# Mutating a minibinder against bacterial ribonuclease P protein

The target was the protein component of bacterial ribonuclease P.

Target sequence: MLAKDIKLSRKDNIREIIEKGTEIRSSYFVIKISPSDSDHTKFAVVVSSKISKKAVERNKLRRRIYEIIRLNLNKFSIEPAEKIVILTRSRAISASYKTLENELIKIL

Starting binder: QEEEEEELESLFLLYYFLYNYYYAYATEGEAETEEEREEAREALAEIEEEMAQLSPETLRRFDELWDRYEAQ

All structures and binding outcomes here are computed predictions, with no measurements behind them.

## Glu32Lys + Ala40Glu

The binder's loop residue Glu32 formed a salt bridge with target Lys4, while Ala40, in helix 2, had no stable contact. Computed binding fell sharply, so the starting design remained the current lead.

Glu40 paired with target Arg10, but the new lysine sat near that same arginine, and binder Glu28 lost its backbone hydrogen bond to target Asn59. Trading an attraction for a repulsion probably outweighed the added pair.

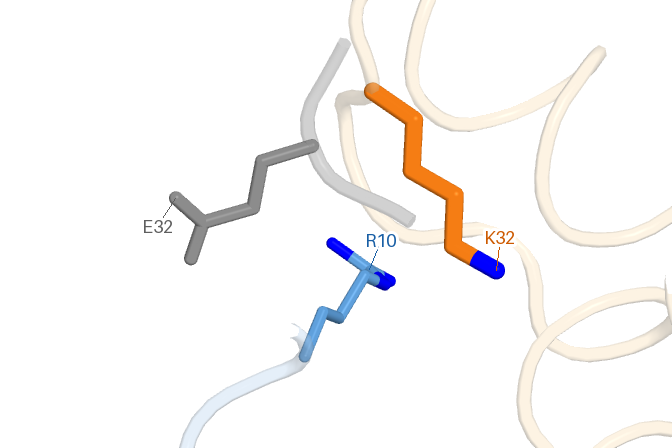
Glu32Lys near target Arg10, with the old binder overlaid on the new pose, the old side chain gray, the new one orange and the target blue. The close-ups each come from a single predicted structure, whose polar contacts are dashed; the discussion ignores those that don't recur across predictions.

## Phe17Met + Glu28Asp

Phe17, in binder helix 1, lay against target Ile18, Val30, Lys32, Val85 and Leu87. In the following loop, Glu28 paired with target Arg58 and Arg62 and made a backbone hydrogen bond to Asn59. The calculation favored this mutant, which became the current lead.

Met17 kept the same partners apart from Val30, and Asp28 retained the loop's interactions. Flexible methionine may fit the hydrophobic patch more comfortably, or the shorter acid may hold its charge more steadily.

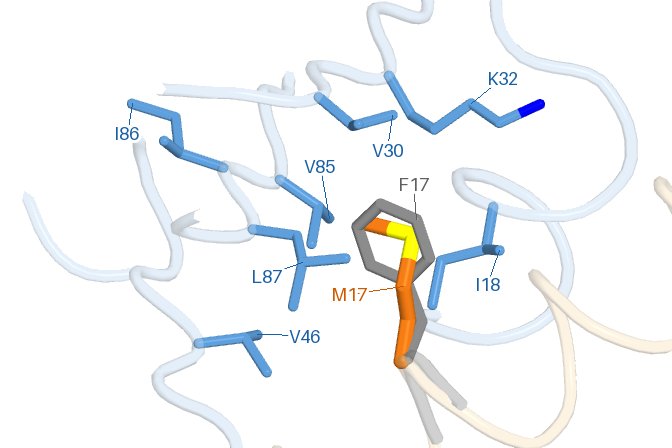
Phe17Met among target Ile18, Val30, Lys32, Val85 and Leu87.

## Gln1Gly + Tyr69Leu

The binder's N-terminal Gln1 had no lasting contact. Tyr69, in helix 3, rested on target Arg25 and Val30, hydrogen-bonding to Arg25 and, through the backbone, to Arg89. Computed binding went up, and both mutations were kept.

Gly1 also stayed clear of the target. Leu69 preserved the backbone bond and settled against Arg89, whose long aliphatic stem may suit a compact hydrophobic neighbor.

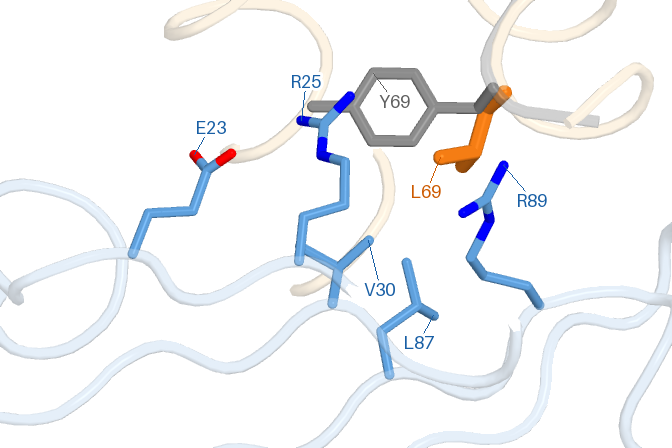
Tyr69Leu with target Arg25, Val30 and Arg89.

## Tyr21Ile + Asp28Gln

Tyr21, in binder helix 1, covered target Ile14, Ala44 and Val46, while Asp28 paired with Arg58 and Arg62. The calculation strongly disfavored the mutant, and it was dropped.

Ile21 did not reach Ala44, and Gln28 managed only a hydrogen bond to Arg62. Contacts also shifted elsewhere, with binder Met17 losing target Val85. Both the smaller hydrophobic side chain and the missing charge plausibly contributed.

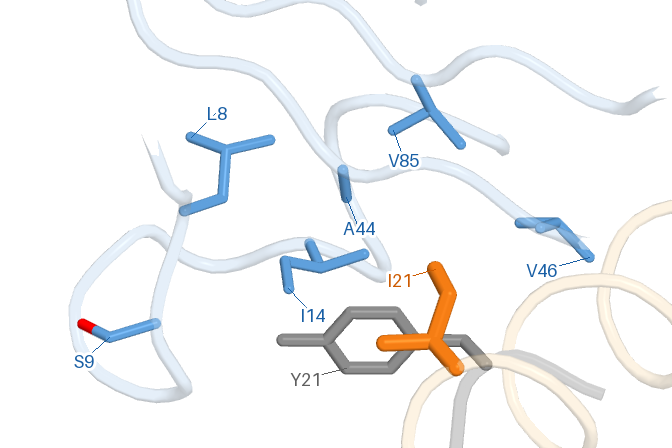
Tyr21Ile beside target Ile14, Ala44 and Val46.

## Thr27Val + Trp66Ala

Thr27, at the end of binder helix 1, made no steady contact, and Trp66, in helix 3, leaned on target Lys50 and Ile51. Computed binding rose, making this the current lead.

Val27 remained off the interface, and Ala66 still touched Lys50. Binder Asp67 gained a salt bridge to that lysine, and binder Glu70 a backbone hydrogen bond to target Ser90. Removing the bulky indole may have let helix 3 seat better, although the valine's share is unknown.

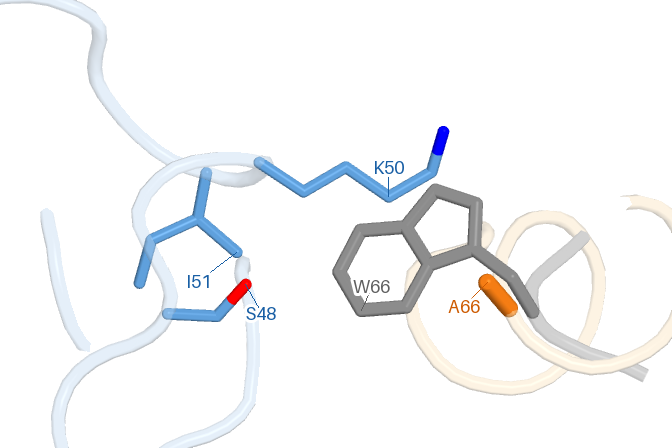
Trp66Ala near target Ser48, Lys50 and Ile51.

## Leu14Pro + Leu69Asn

Leu14, in binder helix 1, nestled against target Arg15, Ile18 and Glu19, while Leu69 lay along Arg89. Computed binding dropped steeply, and the current lead stood.

Pro14 lost Arg15, and Asn69 only grazed Arg89 and Ser90. Proline lacks the backbone NH that a helix needs, so it may have distorted the main binding helix just as the other mutation removed hydrophobic packing.

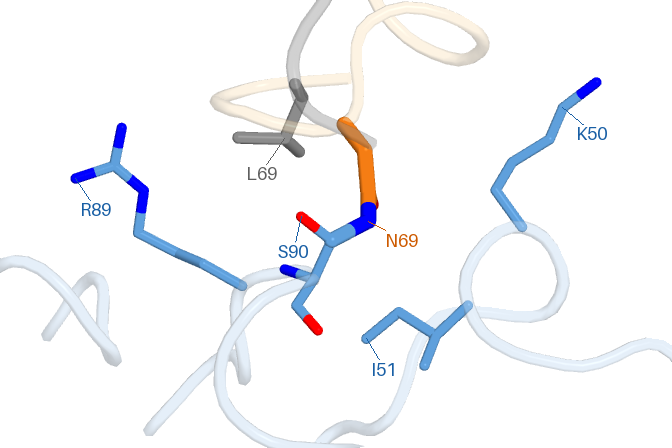
Leu69Asn near target Arg89 and Ser90, with the old binder overlaid on the new pose.

## Leu13Phe + Asp28Arg

Leu13, in binder helix 1, touched target Val30, and Asp28 engaged Arg58, Arg62 and Asn59. This pair was heavily disfavored by the calculation and was discarded.

Phe13 kept Val30 and added target Arg25. Arg28, however, lost the salt bridges and backbone bond and placed a positive charge against Arg58. That reversal is the likelier cause.

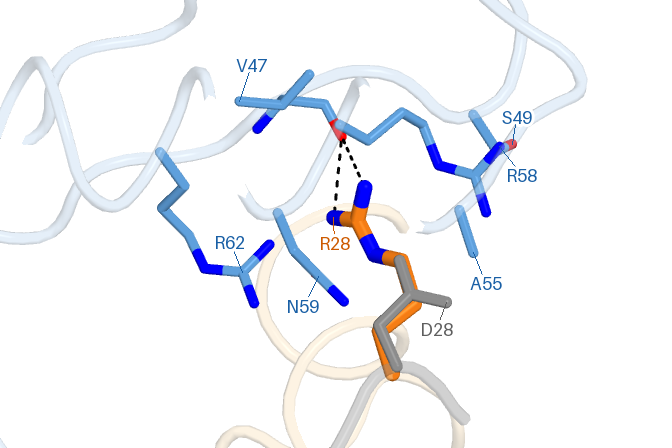
Asp28Arg facing target Arg58, Asn59 and Arg62.

## Leu13Ile + Glu39Gly

Binder Leu13 rested on target Val30, and Glu39, in helix 2, formed a salt bridge with target Arg10. Computed binding was essentially unchanged, so the current lead stayed.

Ile13 only brushed the surface around Val30, and Gly39 scarcely reached Arg10. Neither original contact seemed essential, perhaps because exposed interactions at the rim offer little advantage over contact with water.

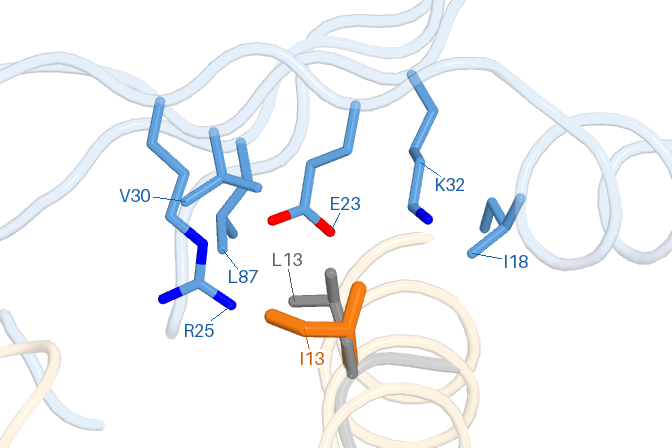
Leu13Ile near target Ile18, Arg25, Val30 and Lys32.

## Ser10Ala + Arg41Ala

Neither Ser10, in binder helix 1, nor Arg41, in helix 2, had a persistent target contact. The calculation showed no real preference, and neither mutation was kept.

The alanines made no steady contacts either. Alanine suits helices, so it probably left the fold intact.

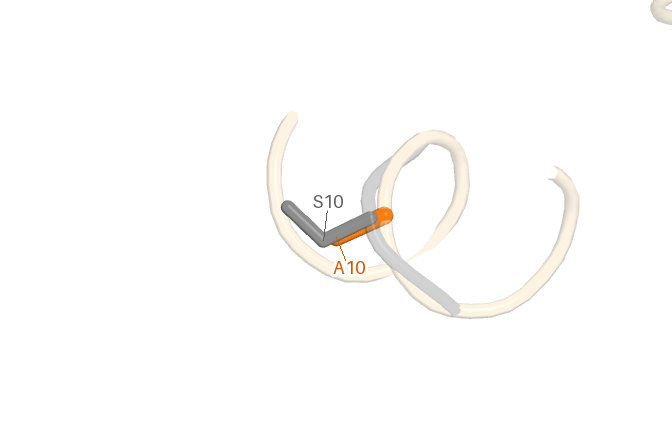
Ser10Ala, with no target residue close enough to be drawn.

## Leu18Gly + Glu50Lys

Leu18, in binder helix 1, packed against target Ile14, Arg15 and Ile18. Glu50, in helix 2, formed a salt bridge with the same Arg15. Computed binding went down, and the mutant was set aside.

Gly18 hardly touched Ile18, and the binder's new lysine brought a like charge close to Arg15. Lost packing, glycine's helix-loosening tendency and repulsion could each have played a part.

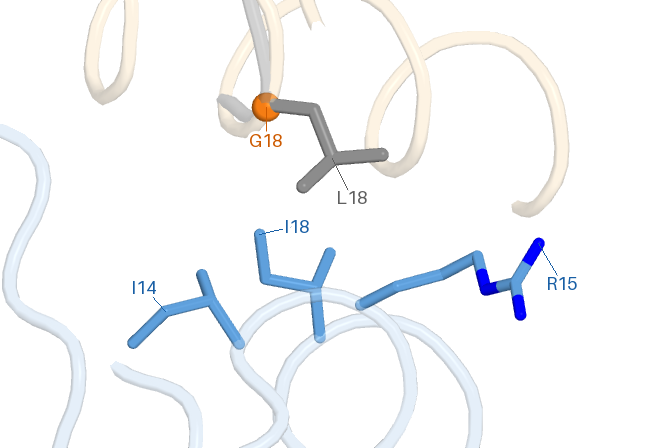
Leu18Gly opposite target Ile14, Arg15 and Ile18.

## Glu39Gln + Asp67Glu

Binder Glu39 and Asp67 formed salt bridges with target Arg10 and Lys50, respectively. Computed binding held about level, leaving the current lead in place.

Gln39 hydrogen-bonded to Arg10, Glu67 found no stable partner, and binder Tyr16 picked up contact with Lys50. Both salt bridges therefore appeared dispensable or easily compensated.

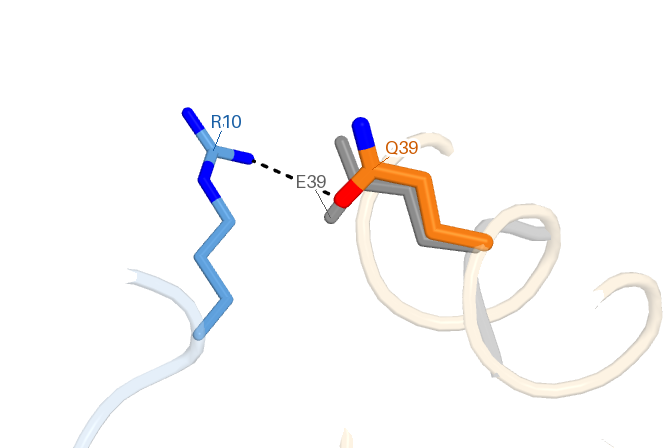
Glu39Gln beside target Arg10.

## Tyr16Trp + Leu69Glu

Tyr16, in binder helix 1, lay on target Ser48 and Leu87 and hydrogen-bonded to the serine. Leu69 packed along target Arg89. The calculation disfavored the mutant, which was not kept.

Trp16 lost the hydrogen bond and extended to target Lys50, while binder Ala66 and Asp67 lost touch with that lysine. Glu69 formed salt bridges with target Arg25 and Arg89. The larger ring may have crowded helix 3, or the new ion pairs may have been a poor trade for leucine's packing.

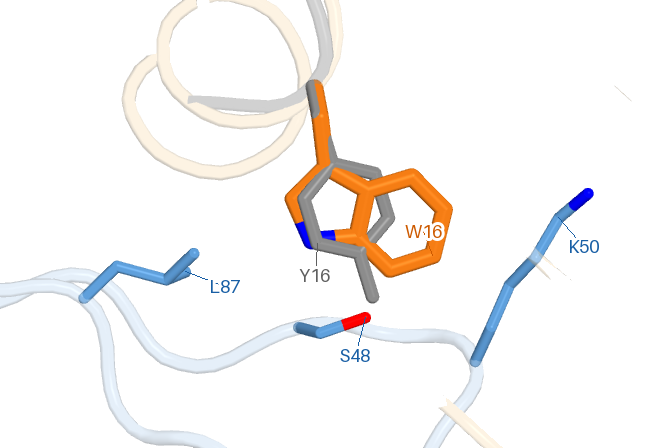
Tyr16Trp with target Ser48, Lys50 and Leu87.

## Asp28Phe + Asp67Phe

Binder Asp28 paired with target Arg58 and Arg62, and Asp67 with target Lys50. A large fall in computed binding followed, and the current lead was retained.

Phe28 merely leaned on Arg58, and Phe67 had no steady contact. Since the bridge from position 67 had been lost before at little cost, the missing charge at 28 probably mattered more.

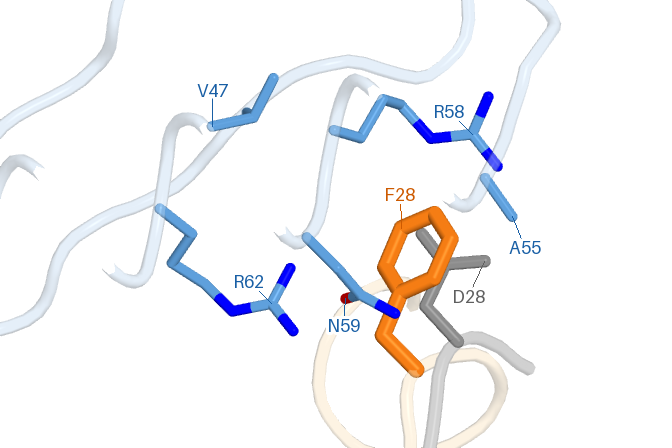
Asp28Phe near target Arg58, Asn59 and Arg62.

## Leu13Ala + Glu39Val

Binder Leu13 contacted target Val30, while Glu39 paired with target Arg10. Computed binding declined, so both mutations were left behind.

Ala13 made only glancing contact with target Ile18, and Val39 rested on Arg10 without a salt bridge. Isoleucine and glycine had been tolerated together here, so alanine may be too small at 13, or valine awkward in helix 2. The contacts did not settle which.

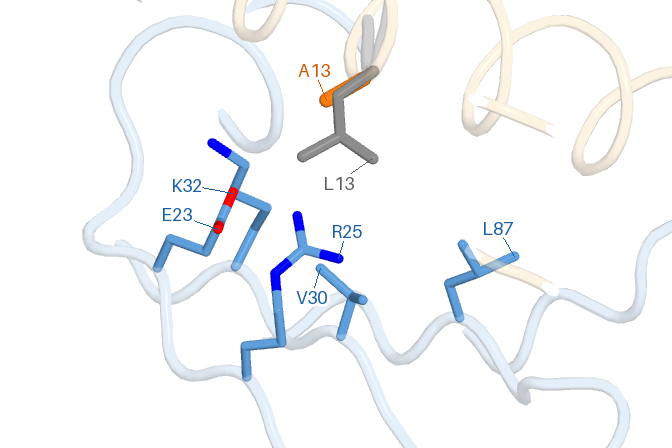
Leu13Ala near target Arg25, Val30, Lys32 and Leu87.

## Asp28Asn + Arg68Asp

Binder Asp28 held target Arg58, Arg62 and Asn59, whereas Arg68, in helix 3, had no regular partner on the target. The calculation went against this mutant, and it was dropped.

Asn28 kept the backbone bond to Asn59 and hydrogen-bonded to Arg58, but could form no salt bridges. Asp68 stayed off the interface. Because asparagine nearly matches aspartate in shape, this suggested that the charge itself mattered, though Asp68 could have weakened its helix.

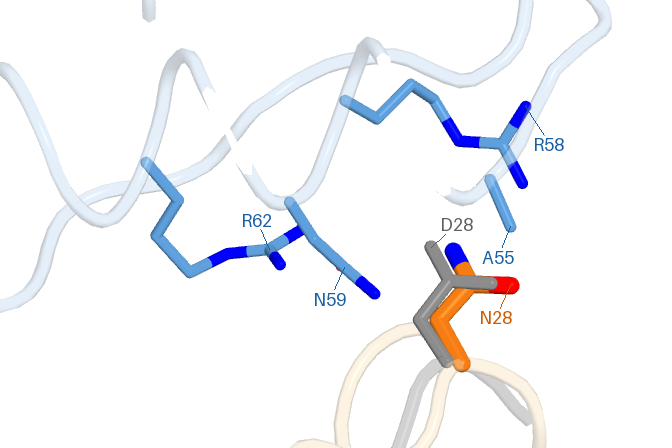
Asp28Asn with target Arg58, Asn59 and Arg62.

## Leu69Trp + Gln72Thr

Binder Leu69 packed on target Arg89 and shared a backbone hydrogen bond with it, while the C-terminal Gln72 only skimmed target Arg91. Computed binding decreased, and the current lead stayed.

Trp69 spread across target Arg25, Val30 and Arg89, and Thr72 hydrogen-bonded to Arg89. However, position 69 lost its backbone bond, and binder Glu70 lost a hydrogen bond to the backbone of target Ser90. The bulky ring may have nudged the helix end out of place.

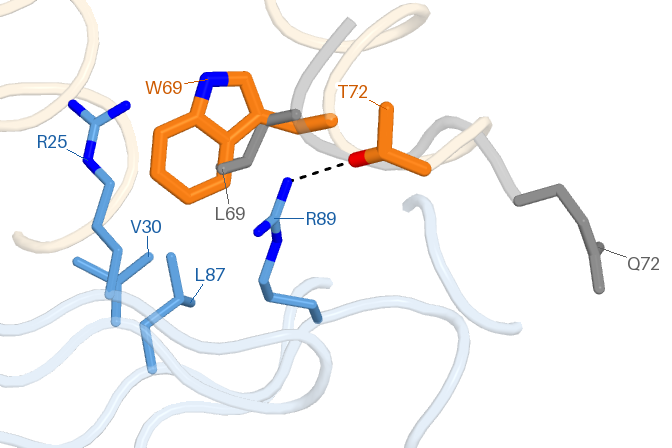
Leu69Trp + Gln72Thr near target Arg25, Val30, Leu87 and Arg89.

## The final design

The best design carried Phe17Met + Glu28Asp, Gln1Gly + Tyr69Leu and Thr27Val + Trp66Ala. Its computed binding was far above the starting design's, and its interface was predicted with confidence.

Final binder: GEEEEEELESLFLLYYMLYNYYYAYAVDGEAETEEEREEAREALAEIEEEMAQLSPETLRRFDELADRLEAQ

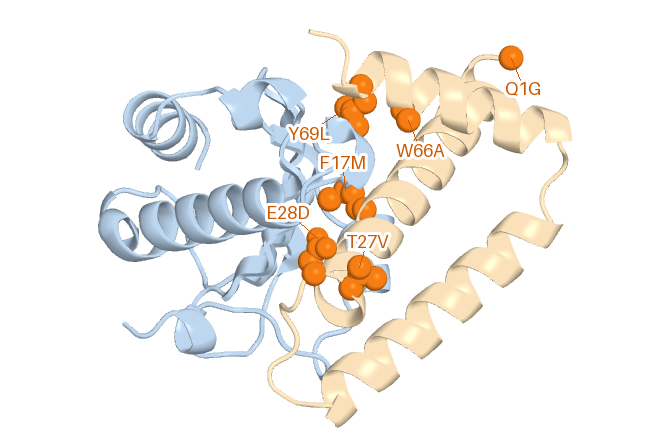
The final complex, with the target pale blue, the binder pale orange and the side chains that differ from the start as orange spheres.

## What the predictions favor

Mutations came in pairs, so preferences at single positions are inferences. The most consistent was for an acid at binder position 28, facing target Arg58 and Arg62. Every mutant with a neutral or positive residue there lowered computed binding.

Binder helix 1 carries the hydrophobic interface. The predictions favor leucines at 14 and 18 around target Ile18, methionine at 17 against Val85 and Leu87, and tyrosine at 21 over Ile14, Ala44 and Val46. Tyrosine at 16 supplies both packing and a hydrogen bond to target Ser48, while position 13 accepts leucine or isoleucine.

In helix 3, the predictions favor modest size: alanine at 66 beside target Lys50, and leucine at 69 along Arg89. The binder's salt bridges from 39 and 67 look optional.

The calculations argue against positive charges near target Arg10, Arg15 and Arg58, proline or glycine within helix 1, and tryptophan at binder positions 16, 66 and 69.